# Side-chain replacements in a nanobody against a PTS subunit IIA

A phenylalanine on the target's first helix marked the site, with a leucine one turn along and histidines nearby. The target was subunit IIA of a PTS lactose/cellobiose transporter from Bacillota, and the binder was a nanobody (VHH). Every structure and binding effect described here was computed, and none was measured.

Target sequence: MNIHENAFSIILHSGNARSKTMQALQSAREQQFSEADNLLEEAEKEINVAHKVQTEMIQSNARGEEINLSILLIHAQDHLMTAMLAIDLAKEILLLHKDKVQK

Starting nanobody: QVQLVESGGGSVQAGGSLRLSCAASGVTNGIGGMGWFRQAPGKQREFVAAIIVNEGEIYYADSVKGRFTITRDNAKNTMYLQMDSLKPEDTAVYYCNAYVRDSEDELTKYWGQGTQVTVSS

Predicted complex (target, then binder):
Amino acid sequence: MNIHENAFSIILHSGNARSKTMQALQSAREQQFSEADNLLEEAEKEINVAHKVQTEMIQSNARGEEINLSILLIHAQDHLMTAMLAIDLAKEILLLHKDKVQK
Amino acid sequence: QVQLVESGGGSVQAGGSLRLSCAASGVTNGIGGMGWFRQAPGKQREFVAAIIVNEGEIYYADSVKGRFTITRDNAKNTMYLQMDSLKPEDTAVYYCNAYVRDSEDELTKYWGQGTQVTVSS
């Protein structure tokens, strides 16, 4: 498996997850909560694809297989981590929007 | 069906230039990113360059930085690789790679069939 193909995959799926997360927040501001929930679910599916690639690399390294680090791969990890955090925060922000309407 | 077709390969002497194209057809919901990889005989496929569409981020392998330029024509779903100051070690089959969004907005990876680039001394 090509390590740069893995990095490219992580970057793209993480970016797509972040984009869907931002769309979910826009929907939440417009009180379209079903759409916001669906978009966050889609964002999680994208992040799970990227996370699976990362998990396989970590497991390969734990088995003693060599991993060639590159700037592209390091940058891919940044995209994954920030997208994961964005999803977690967006879930909290969505709850705040839902609470505001119920009040 | 999504298809990626590379073109623009050929033979050139060292110091010369080539421009590769990768045309994506069958795209219904957009492209997330596109890239170029290459494989020389007896070697593993290696990364050359990539572009992330939404963010506009561009990445190059160290071995081609400053000599190769990746660009994309959004209207045509076509990516280009301008290769200048070519060296014999650039000889390889060059593959286009793209992540394309399906109707459910999920990304699927596609590869082209490859185009040969040969650089002679």

Numbering ran sequentially along each chain, without an antibody scheme. In the starting model, the nanobody's A50, I52, N97 and Y99 gathered around that phenylalanine, target F8. Its framework met target N2, H4 and E5, its CDR2 extended to target H75 and H79, and its CDR3 followed the helix to target N16 and K20. Each mutant was made from the incumbent, the best design up to that point, and compared with it.

## Y99S

Computed scoring of Y99S, in CDR3, placed it far below the incumbent. The tyrosine had rested against target F8, S9 and L12, whereas the serine mutant could not be placed on the target with confidence. Serine keeps a hydroxyl but has no ring, so it probably left that largely nonpolar patch uncovered.

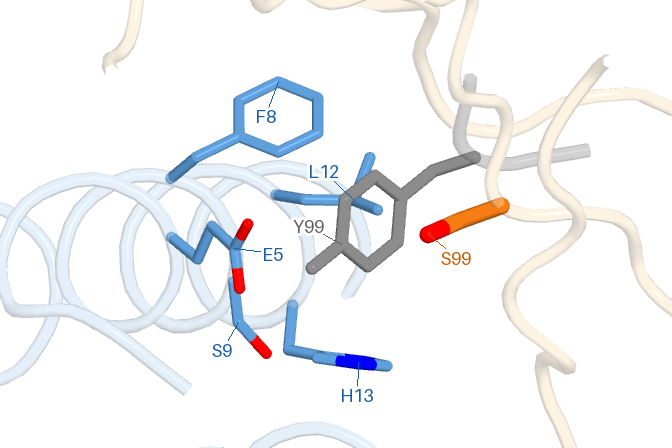
Y99S near target F8, S9 and L12, with the old side chain in gray, the new one in orange and target residues in blue. Dashes in these pictures mark polar contacts in a single prediction; some don't hold up in repeat predictions, and the text doesn't count them.

## Y99M

The Y99M mutant's affinity was estimated to be far lower than the incumbent's. No dependable pose emerged to show whether methionine could take over the tyrosine's contacts with target F8, S9 and L12. Methionine is hydrophobic but narrow and flexible, which suggested that nonpolar character alone could not stand in for a broad, rigid ring.

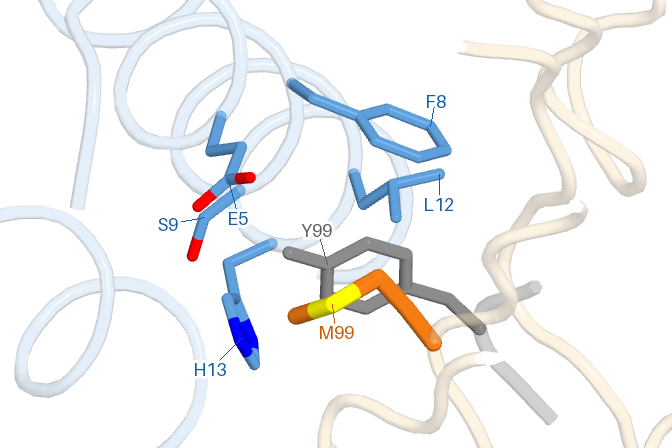
Y99M beside target F8, S9 and L12.

## N97M

N97M, also in CDR3, was predicted to weaken binding. The asparagine had lain against target F8, and the mutant's binding mode was uncertain. Methionine would ordinarily suit a phenylalanine neighbor, but its extra length may have been hard to accommodate here.

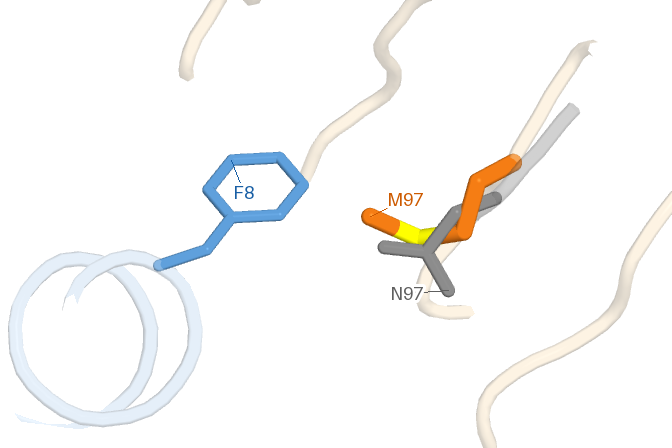
N97M next to target F8.

## Y99R

The computed effect of Y99R on binding was negative, though less so than that of serine or methionine. Again the model settled on no trustworthy pose. Arginine's flat guanidinium group may have partly imitated the ring, while its charge would have been a poor match for target F8 and L12. The starting design remained the incumbent.

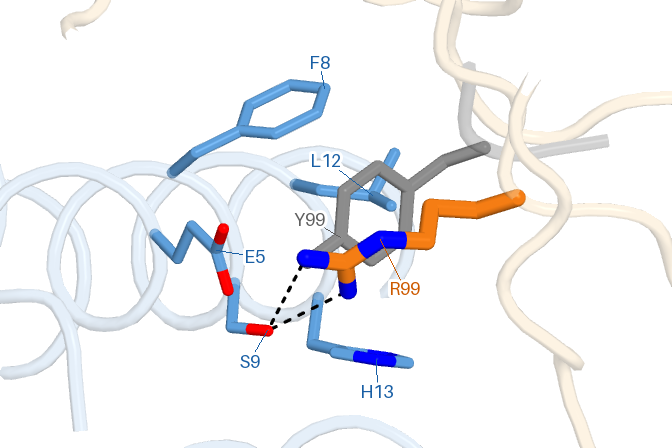
Y99R with target E5, F8, S9, L12 and H13.

## A50Y

In silico, A50Y in CDR2 raised affinity for the target. Both alanine and tyrosine touched target F8, but the ring offered much more surface and plausibly filled space that the methyl group had left open.

The neighbors shifted as well. Binder F47 and Y59 gained contact with target F8 while binder I52 lost it, and binder F37 and F47 let go of target H4 and L72, respectively. The result was a cluster of aromatic rings around the target's phenylalanine. A50Y was carried forward into the new incumbent.

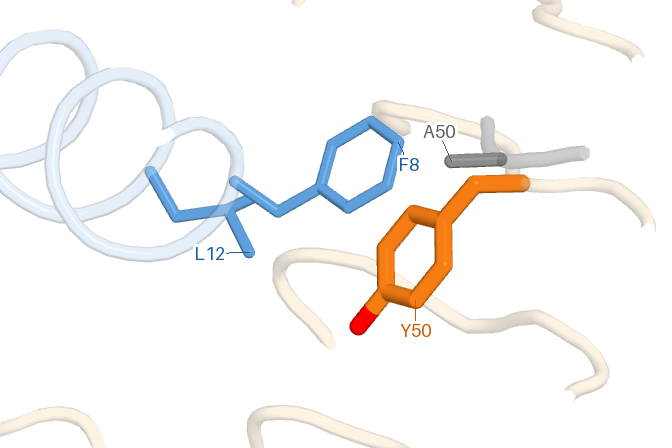
A50Y beside target F8 and L12.

## Y50R

According to the model, Y50R likely diminished binding by a large margin. Where tyrosine had sat against target F8, arginine yielded no reliable complex. A charge amid aromatic rings would be partly cut off from water, a likely cost that arginine's length and flat tip did not repay.

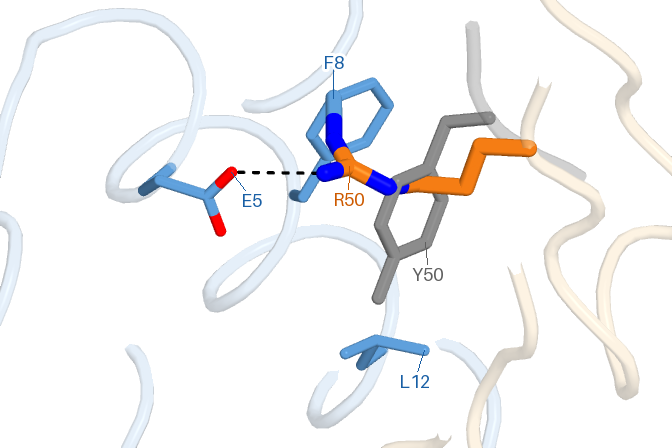
Y50R near target E5, F8 and L12.

## Y59W

Scoring of the modelled Y59W mutant, changed in CDR2, put it above the incumbent. Tyrosine had contacted target F8, L72 and H75 and made a hydrogen bond to H75. Tryptophan gave up that bond, kept the packing and also reached target I71. Wider nonpolar coverage appeared to be worth more here than the hydrogen bond.

Elsewhere, binder I52 regained target F8 and released target L12, and binder F37 lost touch with target F8. The incumbent now carried A50Y and Y59W.

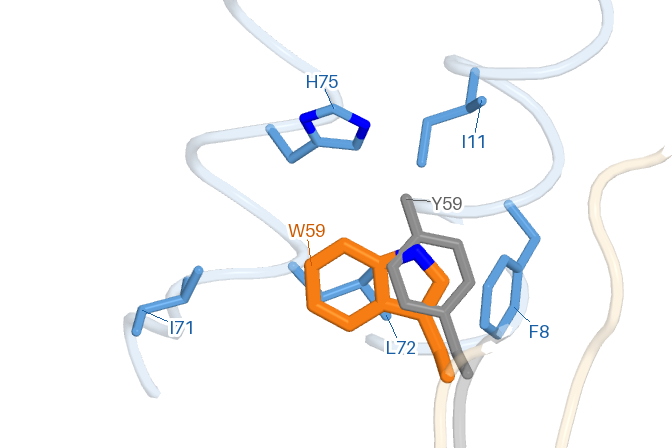
Y59W among target F8, I11, I71, L72 and H75.

## W59T

Affinity for the W59T mutant was estimated to be lower than the incumbent's. The indole had spanned target F8, I71, L72 and H75, whereas threonine only grazed F8 and L72. Binder I52 recovered its contact with target L12, apparently without making up the difference. With tryptophan ahead of both tyrosine and threonine, position 59 seemed to reward a large, flat side chain.

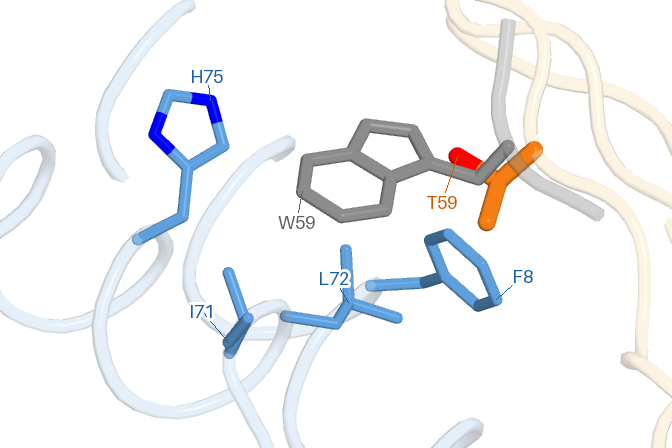
W59T with target F8, I71, L72 and H75.

## I52Y

I52Y, in CDR2, was predicted to weaken binding greatly. Isoleucine had fitted against target F8 and I11. Tyrosine kept I11 and reached target L12 and H79 but lost F8, which binder F37 picked up. The ring was probably too long for the space beside F8, so its new contacts came at the expense of a close fit.

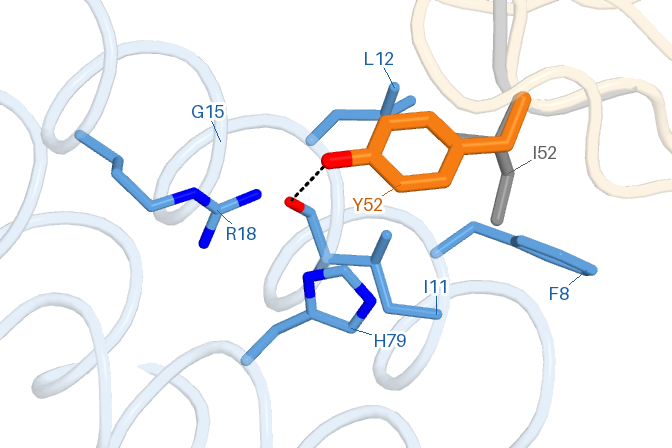
I52Y near target F8, I11, L12 and H79.

## I52V

The modelled effect of I52V was roughly neutral. Valine kept isoleucine's contacts with target F8 and I11. Both side chains are compact, nonpolar and branched at the beta carbon, and the extra carbon of isoleucine seemed to contribute little. The incumbent kept I52.

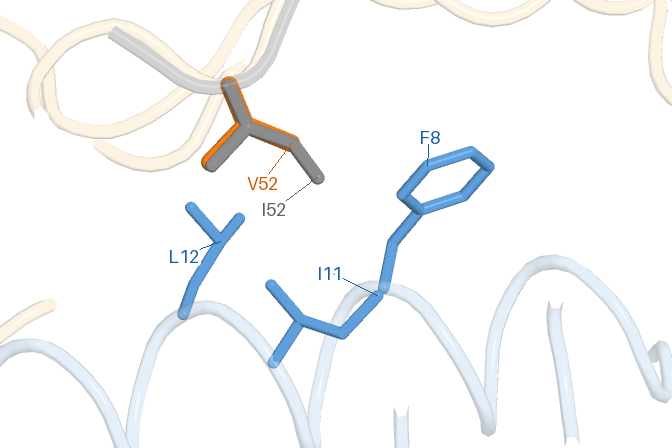
I52V beside target F8, I11 and L12.

## L107F

In silico, L107F in CDR3 lowered affinity. Leucine had nestled against target L12, H13 and N16, and phenylalanine retained L12 and N16 but lost H13. The mutant fell behind even though binder F37 gained contact with target F8 and binder K109 formed a salt bridge with target E5. A branched aliphatic side chain may have followed this part of the helix better than a flat ring.

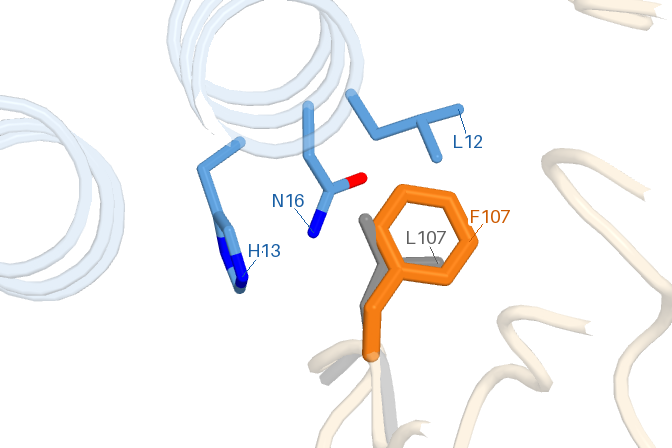
L107F against target L12, H13 and N16.

## Y50D

The model indicated that Y50D likely diminished binding severely. In the incumbent, Y50 now lay against both target F8 and L12. Aspartate still touched F8 but lost L12, instead contacting target H4 and forming a hydrogen bond with it.

The change spread into the framework, where binder R45 lost its backbone hydrogen bond to target N2 and its salt bridge with target E5, and binder F47 left target F8. Other binder residues gained: I52 met target L12, Y99 met target F8, and E57 hydrogen-bonded to target H79. These gains apparently could not offset a short, charged group in the aromatic cluster and a loosened framework contact.

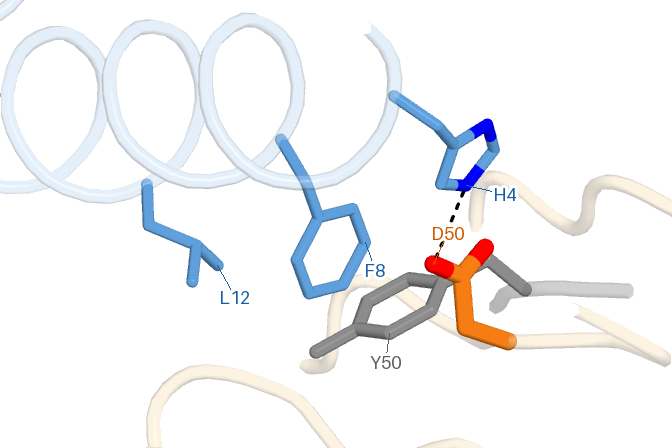
Y50D with target H4, F8 and L12.

## Y50K

Computed scoring left Y50K far below the incumbent. The tyrosine's packing on target F8 and L12 gave way to a complex too uncertain to interpret. Taken with aspartate and arginine, lysine suggested that this nonpolar spot tolerated neither sign of charge.

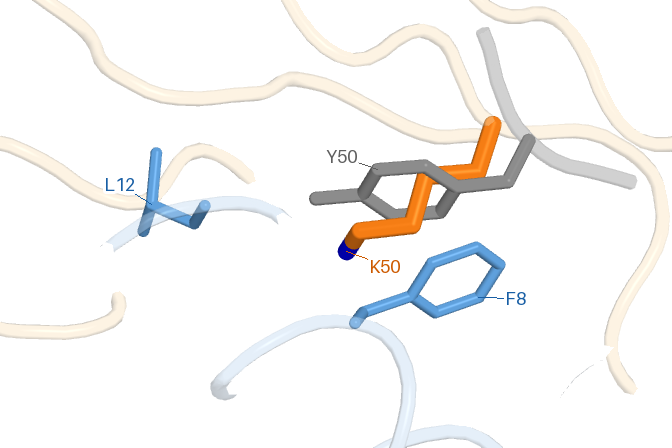
Y50K near target F8 and L12.

## Y50R alongside W59

With tryptophan now at binder position 59, the Y50R mutant's affinity was estimated to be far lower than the incumbent's. As before, no credible pose was found, so nothing could be seen to replace tyrosine's contacts with target F8 and L12. The larger aromatic neighbor had evidently not made arginine acceptable.

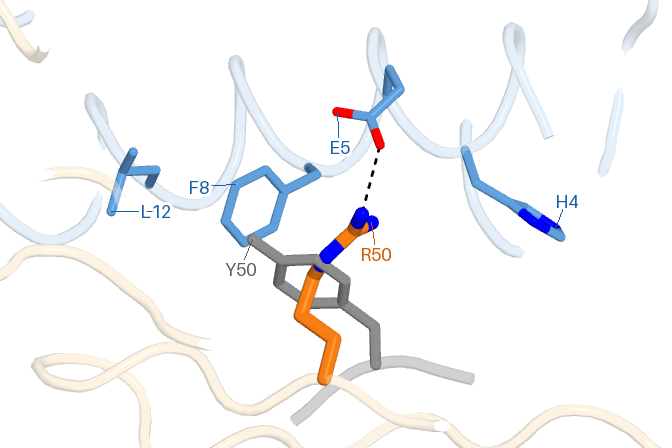
Y50R with target H4, E5, F8 and L12.

## E55Q

E55Q, in CDR2, was predicted to have essentially no effect on binding. Glutamate had formed a salt bridge with target R18, whereas the neutral glutamine leaned against target H79. Either the new contact balanced the loss or the salt bridge had been worth little, as is common for ion pairs exposed to water. The replacement was not carried forward.

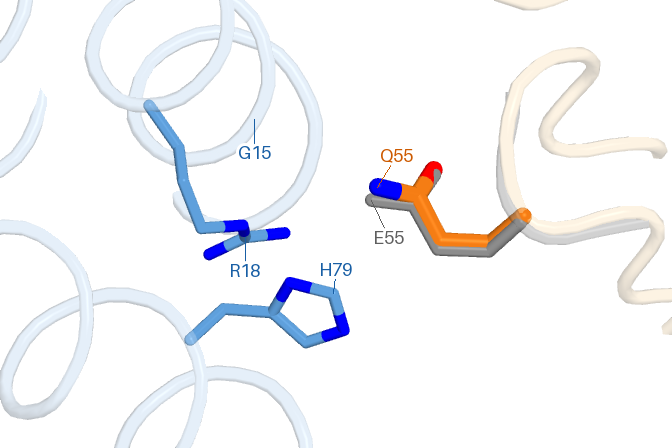
E55Q near target G15, R18 and H79.

## I52F

The predicted effect of I52F was negative, though milder than that of I52Y. Phenylalanine preserved isoleucine's contacts with target F8 and I11 and added target L12. Binder F37 also gained target F8, but binder W59 lost it, and binder W111 came away from target E5. The ring may have crowded its neighbors. Both aromatic replacements had now fallen short where valine held level, pointing to a size limit at position 52.

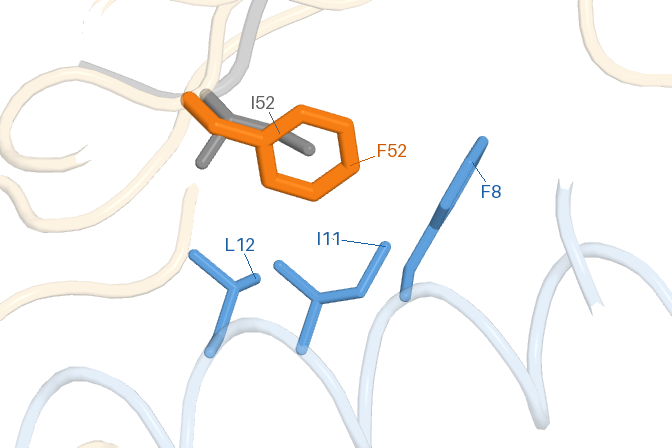
I52F beside target F8, I11 and L12.

## E106L

In silico, E106L in CDR3 raised affinity. Glutamate had only brushed target N16 and E46, while leucine settled against target E46. The replacement removed a negative charge near the target's acidic E42 and E46, and offered a nonpolar surface to the carbon stem of E46. Either could have helped, and this mutant did not separate them. E106L joined A50Y and Y59W in the incumbent.

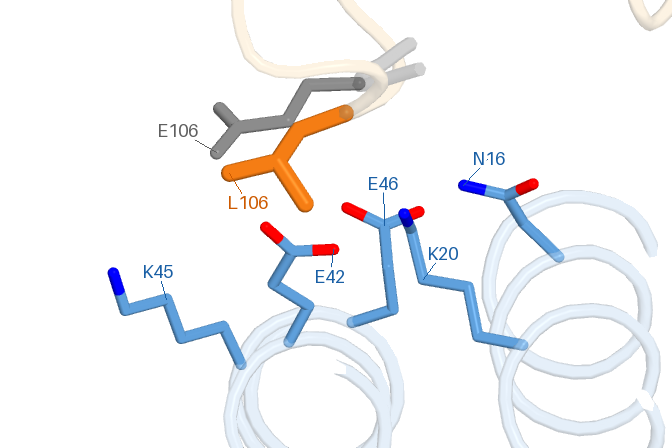
E106L among target N16, K20, E42, K45 and E46.

## Y50W

From what the model said, Y50W likely diminished binding. Tryptophan contacted target F8 and L12 just as tyrosine had, so the local contacts did not explain the drop. Farther away, binder F37 gained target H4 and binder L107 lost a backbone hydrogen bond to target E46. The larger ring may have nudged the nanobody out of its better fit. The incumbent kept Y50.

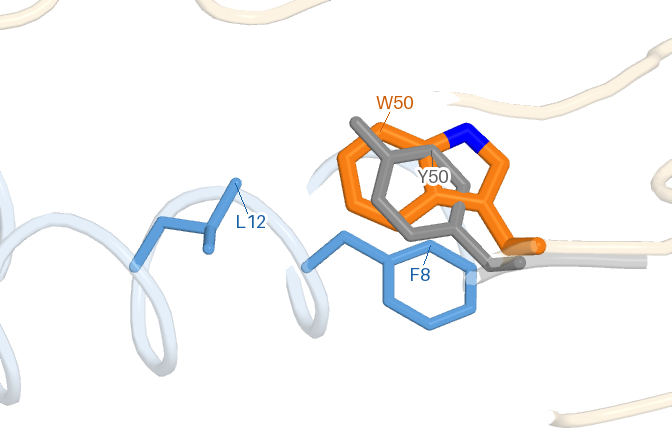
Y50W against target F8 and L12.

## The resulting design

The best design carried A50Y, Y59W and E106L. It was predicted to bind far better than the starting nanobody, and its interface was modelled with confidence.

Final nanobody: QVQLVESGGGSVQAGGSLRLSCAASGVTNGIGGMGWFRQAPGKQREFVAYIIVNEGEIWYADSVKGRFTITRDNAKNTMYLQMDSLKPEDTAVYYCNAYVRDSEDLLTKYWGQGTQVTVSS

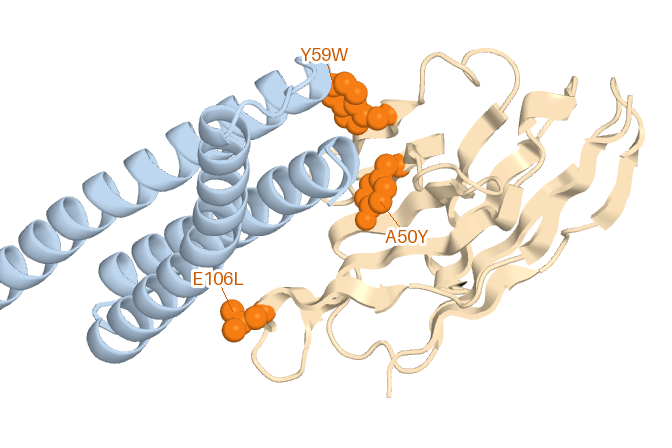
The whole final complex, with the target in pale blue, the nanobody in pale orange and the side chains that differ from the start as orange spheres.

## What the predictions favored for this target

The predictions favored a close nonpolar fit around target F8 and L12. At binder position 50 that meant tyrosine, which outdid the smaller alanine and the larger tryptophan. Position 59 did best with tryptophan, extending the packing to target I71, L72 and H75. Position 52 called for a compact isoleucine or valine against target F8 and I11, and position 99 for its original tyrosine over target S9 and L12. Farther along CDR3, leucine was preferred at 106, beside target E46, and at 107, on target L12, H13 and N16.

Other contacts framed this core in the final model, though no replacement tested them directly. Binder F37 and F47 helped enclose target F8, R45 held target N2 and E5, and W111 lay against target E5. Binder E57 hydrogen-bonded to target H75 and R101 to target N16, while D105 paired with target K20.

The models argued most strongly against charge at binder position 50, serine or methionine at 99, and tyrosine at 52. They also disfavored phenylalanine at 52 or 107, threonine at 59, methionine at 97 and arginine at 99. Added bulk was predicted to help only where there seemed to be room for it, and neither the hydrogen bond from position 59 nor the salt bridge from position 55 appeared essential.